Substitutions in a minibinder against a Chloroflexota metal-binding domain protein

The surface this binder covers combines a helix near the target's C-terminus, a neighbouring patch of aromatic and proline side chains, and part of the N-terminal segment. The target is a mycothiol-dependent maleylpyruvate isomerase metal-binding domain-containing protein from Chloroflexota, and the binder has 69 residues.

Target sequence: MNDHKMETNINKLKIDLKFAHANFVQVANQLDPNKRCQAGVCGEWSPKDVVSHLVGWDKSLKAFIEDVENFDPPYDADDFNRLSVKSRKHLSWNAVMNELKTNFLDLEQAITTVTPRMKIYNRVMGWLSGRIEDYDLHKSQLEDWL

Starting binder: MLSSFAKFQFFEEAEKYLSDEKLEEIADVVYGMNPKQLVEAIELFEKFKENPEGYDEFMDKLKELKASQ

In silico complex, binder last:
């Protein structure tokens, strides 16, 4: 019955997330190259660090969907963010941007496997809502530097 | 920096206490909440866990919270 409830469903969130990601990437591509690794767009983070943070969470959501049984949730979000940034600190801007784009395509594919009948559905819906908000917030932060 | 994970954590906890039918009702309300509303929703849920007979009151307060923006 409620599988076709139209106000909010996973197909709507997939579309919203695709736009949020595309809009972020568009703004990121407009940044002055000299600002890409400059700290301060979000606290101590540079724009590259913001991209690294987004990659970390998108990969984590993908991993959850692909192997629910073995997924270990990152309950300390600040520590997870620190590790996402630290582990990519040695990478170039182009490398983290390519990871963001490539991983996003994989994430979109993983989301297609989630149906309303699945036990994880509401958890995935909640996480997708958060991913959209995260992209929109960071897009706005980068826009301030254009 | 607000975590994008908070709604996942909310539903992960809520499913320990609520039927699938009730989770579906809550999802309709909680999905569109901003972070400030979600903090308050979590507080309401903690009170509900201490008094499970109060589901209808809990749901009413969630709907009021969502509408108050």
């Amino acid at each position: 019955m409620n599988d076709h409830k139209m106000e909010t469903n996973i197909n709507k969130l997939k579309i919203d997330l695709k736009f949020a990601h595309a809009n972020f990437v568009q703004v990121a591509n407009q940044l002055d190259p000299n600002k890409r690794c400059q700290a301060g767009v979000c606290g101590e983070w540079s724009p590259k660090d913001v991209v690294s943070h987004l990659v970390g969470w998108d990969k984590s959501l993908k991993a959850f969907i692909e192997d629910v049984e073995n997924f270990d949730p990152p309950y300390d979000a600040d520590d997870f963010n620190r590790l996402s940034v630290k582990s990519r600190k040695h990478l170039s801007w182009n490398a983290v941007m390519n990871e963001l784009k490539t991983n996003f395509l994989d994430l979109e594919q993983a989301i297609t496997t989630v149906t309303p009948r699945m036990k994880i559905y509401n958890r995935v819906m909640g996480w997708l809502s958060g991913r959209i908000e995260d992209y929109d917030l960071h897009k706005s932060q980068l826009e301030d530097w254009l | 920096m607000l975590s994008s994970f908070a709604k996942f954590q909310f539903f992960e906890e809520a499913e320990k206490y609520l039927s699938d039918e009730k989770l579906e009702e809550i999802a309709d309300v909680v999905y569109g909440m901003n972070p400030k509303q979600l903090v308050e929703a979590i507080e309401l849920f903690e009170k509900f866990k201490e008094n499970p007979e109060g589901y209808d009151e809990f749901m009413d307060k969630l709907k009021e919270l969502k509408a108050s923006q």

All structures and outcomes here come from computation, and none from an assay. Each variant is built on the baseline, the best design up to that point, and compared with it.

Variant 1. The S4T variant's affinity for the target is estimated to be close to that of the baseline. Binder Ser4, in the loop before helix 1, rests against target Gly130 and Asp134, and threonine does the same. The extra methyl group appears to fit, although binder Glu12 stops packing against target Tyr75.

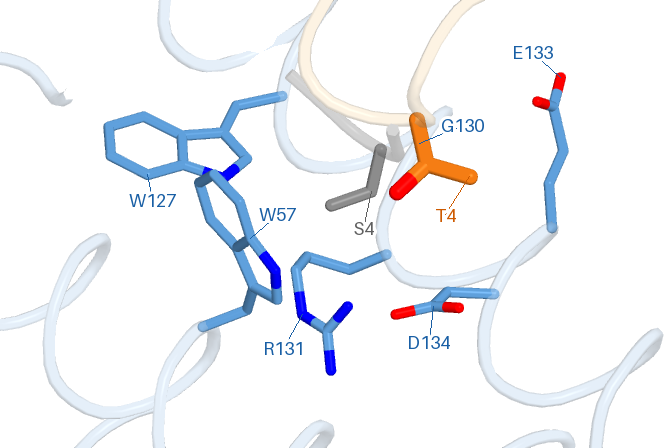
S4T, with the old side chain in gray, the new one in orange and target residues, including Gly130 and Asp134, in blue. Only one of the repeated predictions is pictured each time, with dashes for its possible hydrogen bonds; a bond that most other predictions lack is treated as absent in the text.

Variant 2. Upon E15D, the complex is predicted to form less readily. Binder Glu15, in helix 1, lies against target Arg123 and forms a salt bridge with it. The variant cannot be placed reliably on the target. Aspartate keeps the charge but is one methylene shorter, so reach probably matters here.

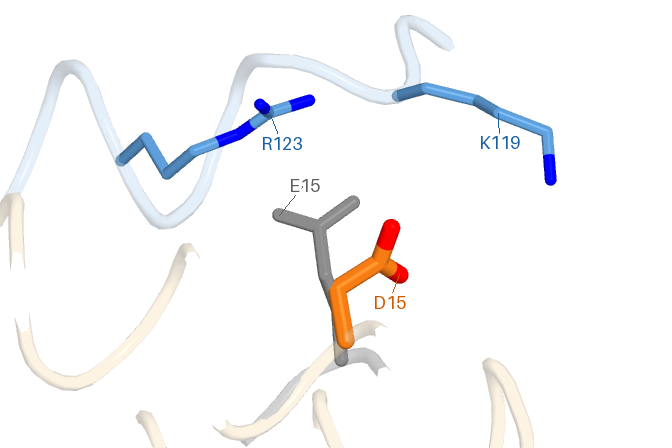
E15D beside target Lys119 and Arg123.

Variant 3. The computed verdict on K7A is reduced binding. Binder Lys7, in helix 1, runs across target Gly126, hydrogen-bonds to Ser129 and pairs with Glu133. Alanine has neither the length nor the charge for this, which may be why no dependable binding mode emerges.

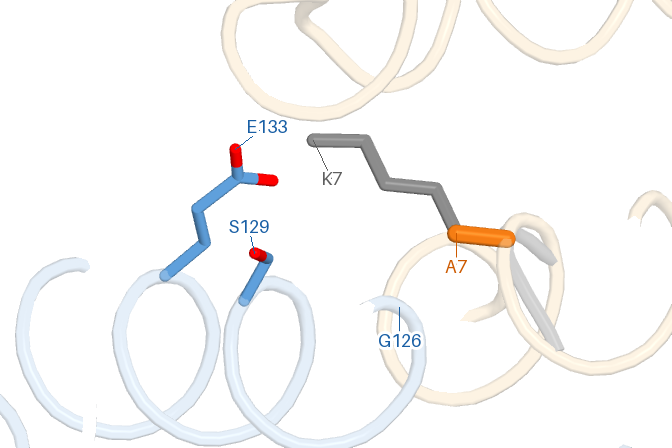
K7A beside target Gly126, Ser129 and Glu133.

Variant 4. Engagement of the target by the S4W variant is predicted to wane sharply. The serine's contacts with target Gly130 and Asp134 give way to an uncertain arrangement of the chains. Since threonine is tolerated, the likely problem is an indole ring too large for a spot so close to the target helix.

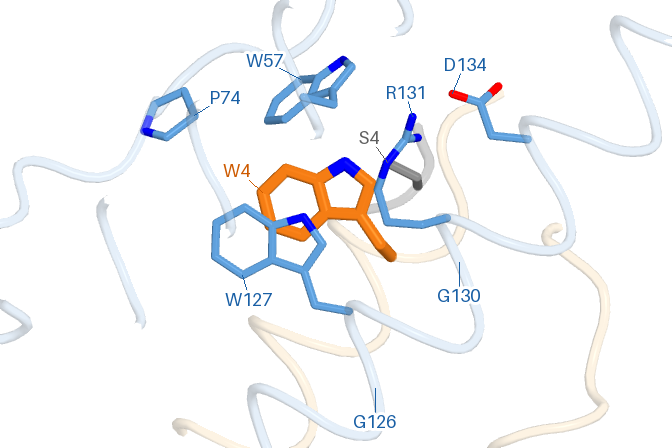
S4W among target residues including Trp127, Gly130 and Asp134.

Variant 5. The L23F variant's estimated affinity is lower than the baseline's. Binder Leu23, in helix 2, only grazes target Asn122, yet with phenylalanine the complex is poorly defined. That slight contact does not explain the loss, and the ring may instead disturb the binder's own packing.

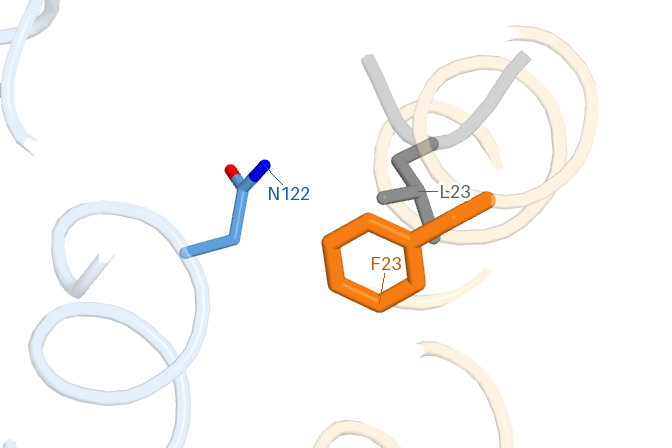
L23F near target Asn122.

Variant 6. Upon Y31V, the complex is predicted to form far more readily. Binder Tyr31, in helix 2, leans on target Thr8, whereas valine packs against Met125, and both make a backbone hydrogen bond with Ser129. A compact hydrophobic side chain plausibly suits the methionine and lets helix 2 sit better on the target. The gain comes even though binder Glu12 loses its hydrogen bond and packing with target Tyr75. Y31V enters the baseline.

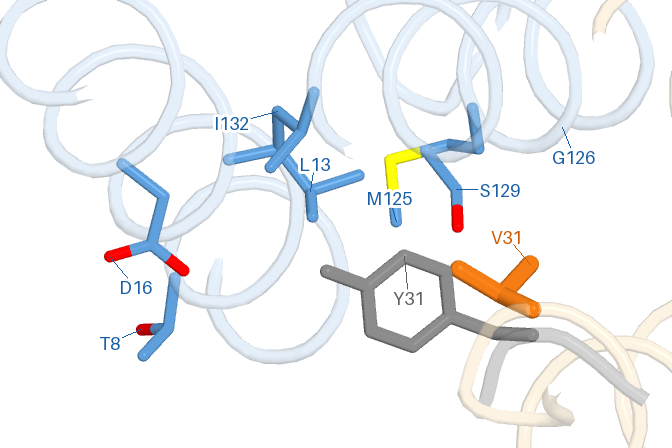
Y31V among target residues including Thr8, Met125 and Ser129.

Variant 7. For L23A, the computed verdict is greatly reduced binding. Leucine again offers only a glancing contact with target Asn122, and the alanine variant finds no convincing position. With both a larger and a smaller residue faring worse, Leu23 may be a closely fitted support for the binder's helices.

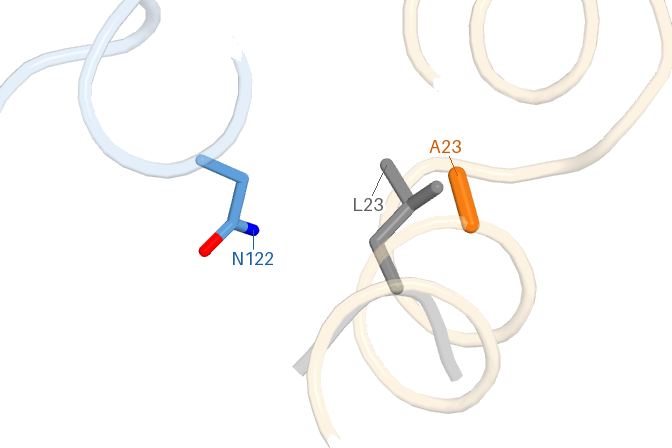
L23A near target Asn122.

Variant 8. Predicted engagement by the M1K variant persists essentially unchanged. Neither methionine nor lysine at the binder's N-terminus holds a lasting contact with the target, so the added charge has no evident partner.

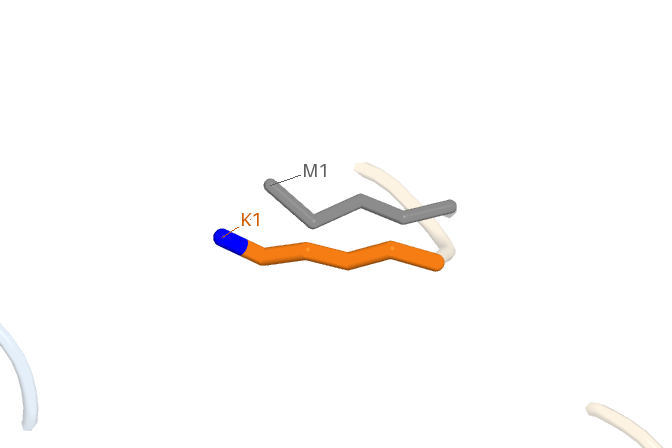
M1K, with no target residue close enough to draw.

Variant 9. The D28Q variant's affinity is estimated to be about that of the baseline. Binder Asp28, in helix 2, bridges to target Lys5 in the starting design but now merely brushes Asn9. Glutamine makes no consistent contact, while binder Val31 picks up target Leu13. The acid seems dispensable in this setting, and the baseline keeps it.

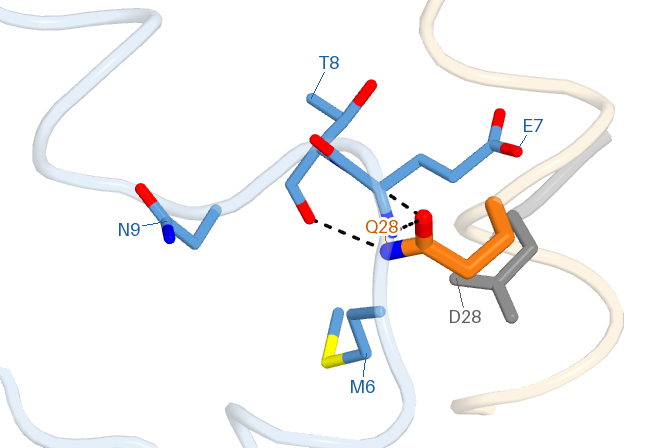
D28Q near target Met6, Glu7, Thr8 and Asn9.

Variant 10. Upon E24Y, the modelled complex forms more readily. Binder Glu24, in helix 2, has a salt bridge with target Lys5. Tyrosine gives this up to pack against target Met6, Arg117, Tyr121 and Asn122 and to hydrogen-bond with the backbone of Pro116. A broad ring with a polar tip probably gains more here than an exposed ion pair does. E24Y is carried forward.

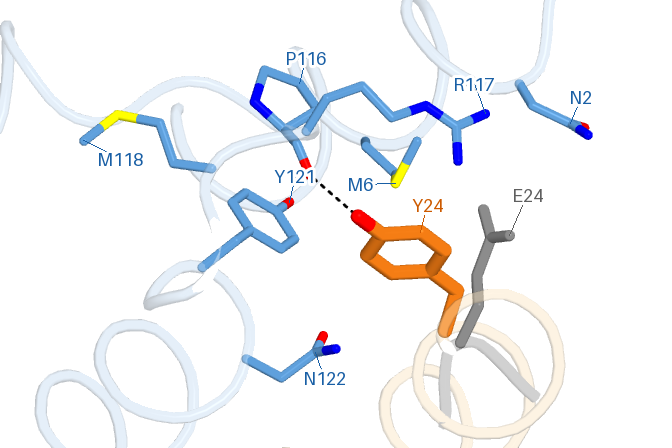
E24Y among target residues including Met6, Pro116, Arg117, Tyr121 and Asn122.

Variant 11. The predicted verdict on G32K is unchanged binding. Binder Gly32 sits in the loop after helix 2 with no stable hold on the target, and lysine gains none, presumably remaining in solvent.

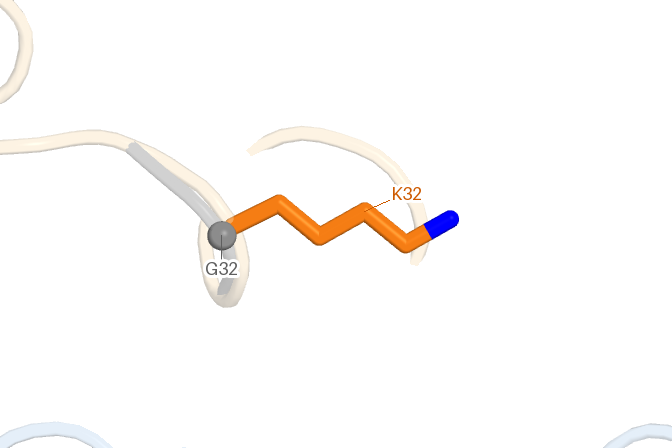
G32K, with no target residue in drawing range.

Variant 12. Engagement by the E12A variant is expected to stay much the same. In this baseline, binder Glu12 in helix 1 simply packs against target Arg123, and alanine preserves that contact. The carboxylate therefore seems to contribute little, unlike that of binder Glu15 beside the same arginine.

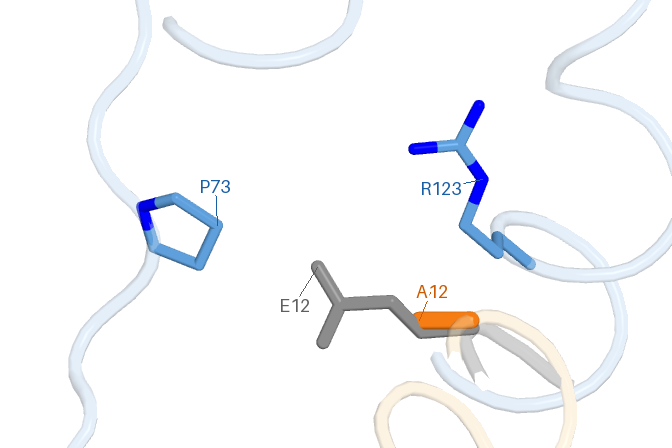
E12A beside target Pro73 and Arg123.

Variant 13. The S4P variant's affinity is estimated to fall below the baseline's. Proline touches target Gly130 and Asp134 just as serine does, so the contacts leave the drop unexplained. It may restrict the backbone ahead of helix 1, or lack a useful hydroxyl that serine and threonine share.

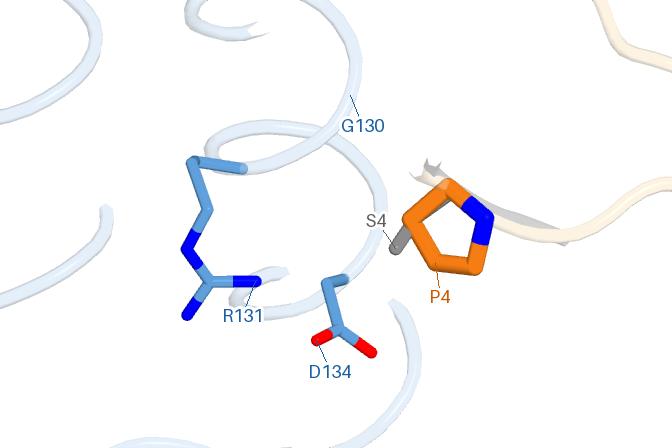
S4P beside target Gly130, Arg131 and Asp134.

Variant 14. Upon Q9L, the complex is predicted to form more readily. Binder Gln9, in helix 1, has no persistent target contact, whereas leucine packs against target Tyr75, and binder Phe8 regains its contact with target Pro73. An aliphatic side chain suits an aromatic ring and probably extends the hydrophobic patch to this target loop. Q9L joins the baseline.

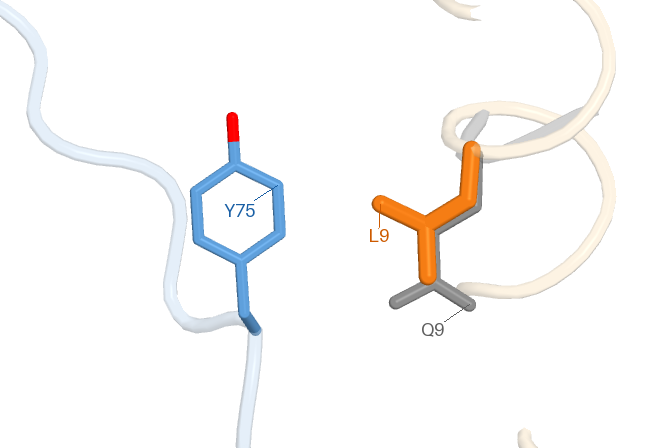
Q9L beside target Tyr75.

Variant 15. The computed verdict on F11M is weaker binding. Binder Phe11, in helix 1, covers target Asn122, Arg123 and Gly126. Methionine misses the glycine, and binder Phe8 loses target Pro73. Binder Ala27, Asp28 and Val31 gain contacts with target Asn122, Asn9 and Leu13 respectively, but these do not compensate. A flat ring likely fills the space over the glycine better than a flexible chain.

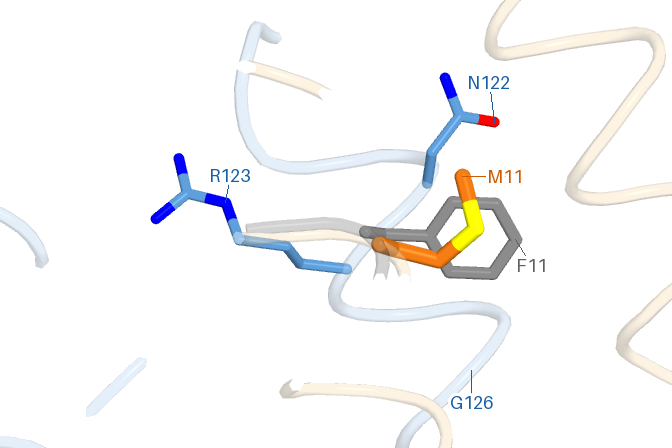
F11M against target Asn122, Arg123 and Gly126.

Variant 16. Engagement by the A27Q variant wanes in the prediction. Binder Ala27, in helix 2, scarcely reaches target Asn122, while glutamine hydrogen-bonds to it and packs against both it and Met125. The added contacts do not account for the decline. Crowding, or the cost of burying an amide, may outweigh them.

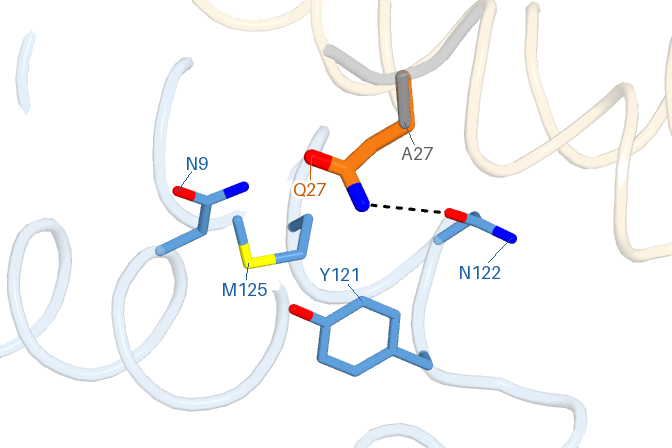
A27Q near target Asn9, Tyr121, Asn122 and Met125.

Variant 17. Made on the present baseline, D28Q has a lower estimated affinity. Binder Asp28 now lies against target Met1, whereas glutamine packs against Thr8 and hydrogen-bonds to its backbone. Binder Tyr24 switches to target Glu7 and Thr8, losing Met6, Asn122 and its hydrogen bond to Pro116. The same substitution is neutral in variant 9, before Tyr24 is present, which suggests that the cost lies in disturbing that tyrosine's contacts.

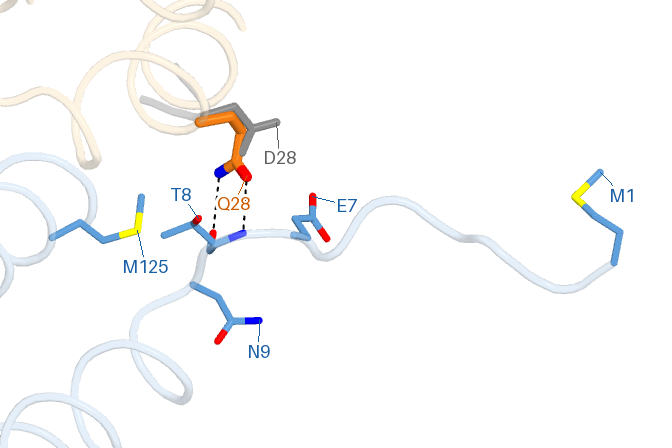
D28Q near target Met1, Glu7, Thr8 and Asn9.

Variant 18. Upon K7S, the complex is predicted to form far less readily. Binder Lys7 still spans target Gly126, Ser129 and Glu133, and with serine the placement of the binder becomes unreliable. As alanine also fares worse, the site probably needs length and positive charge, which a short polar group cannot supply.

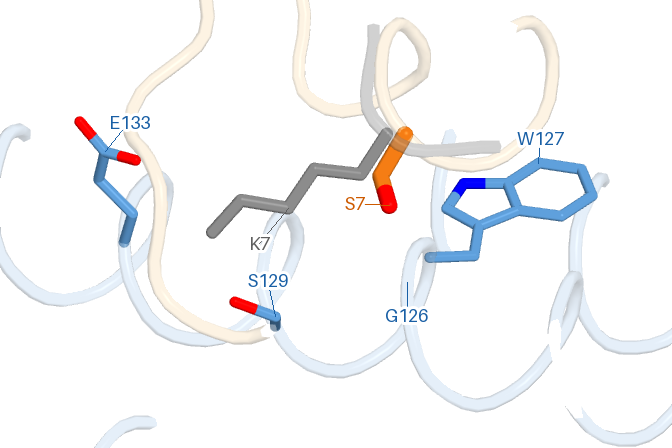
K7S beside target Gly126, Trp127, Ser129 and Glu133.

The best design combines Y31V, E24Y and Q9L. It is predicted to bind far better than the starting binder, with a confidently modelled interface.

Final binder: MLSSFAKFLFFEEAEKYLSDEKLYEIADVVVGMNPKQLVEAIELFEKFKENPEGYDEFMDKLKELKASQ

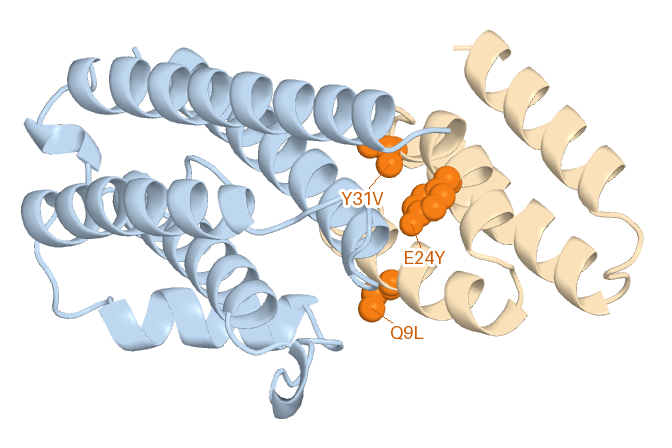
The final complex, with the target in pale blue, the binder in pale orange and the side chains changed by Q9L, E24Y and Y31V as orange spheres.

The predictions favor a binder whose first helix presents an aromatic face bordered by long charged residues. Binder Phe5 and Phe8, neither of them varied, together cover target Trp57, Phe64, Pro73, Pro74, Arg123 and Trp127. Position 11 prefers a ring over target Gly126, and position 9 a leucine against target Tyr75. Binder Lys7 and Glu15 appear to need their full reach to target Glu133 and Arg123. On helix 2, the predictions favor tyrosine at 24, between target Met6 and Tyr121, and a compact hydrophobic residue at 31, against target Met125.

They disfavor tryptophan or proline at binder position 4, a larger or smaller replacement for Leu23, glutamine at 27, and glutamine at 28 once Tyr24 is in place. Binder positions 1, 12 and 32 tolerate the substitutions tried, with no predicted gain.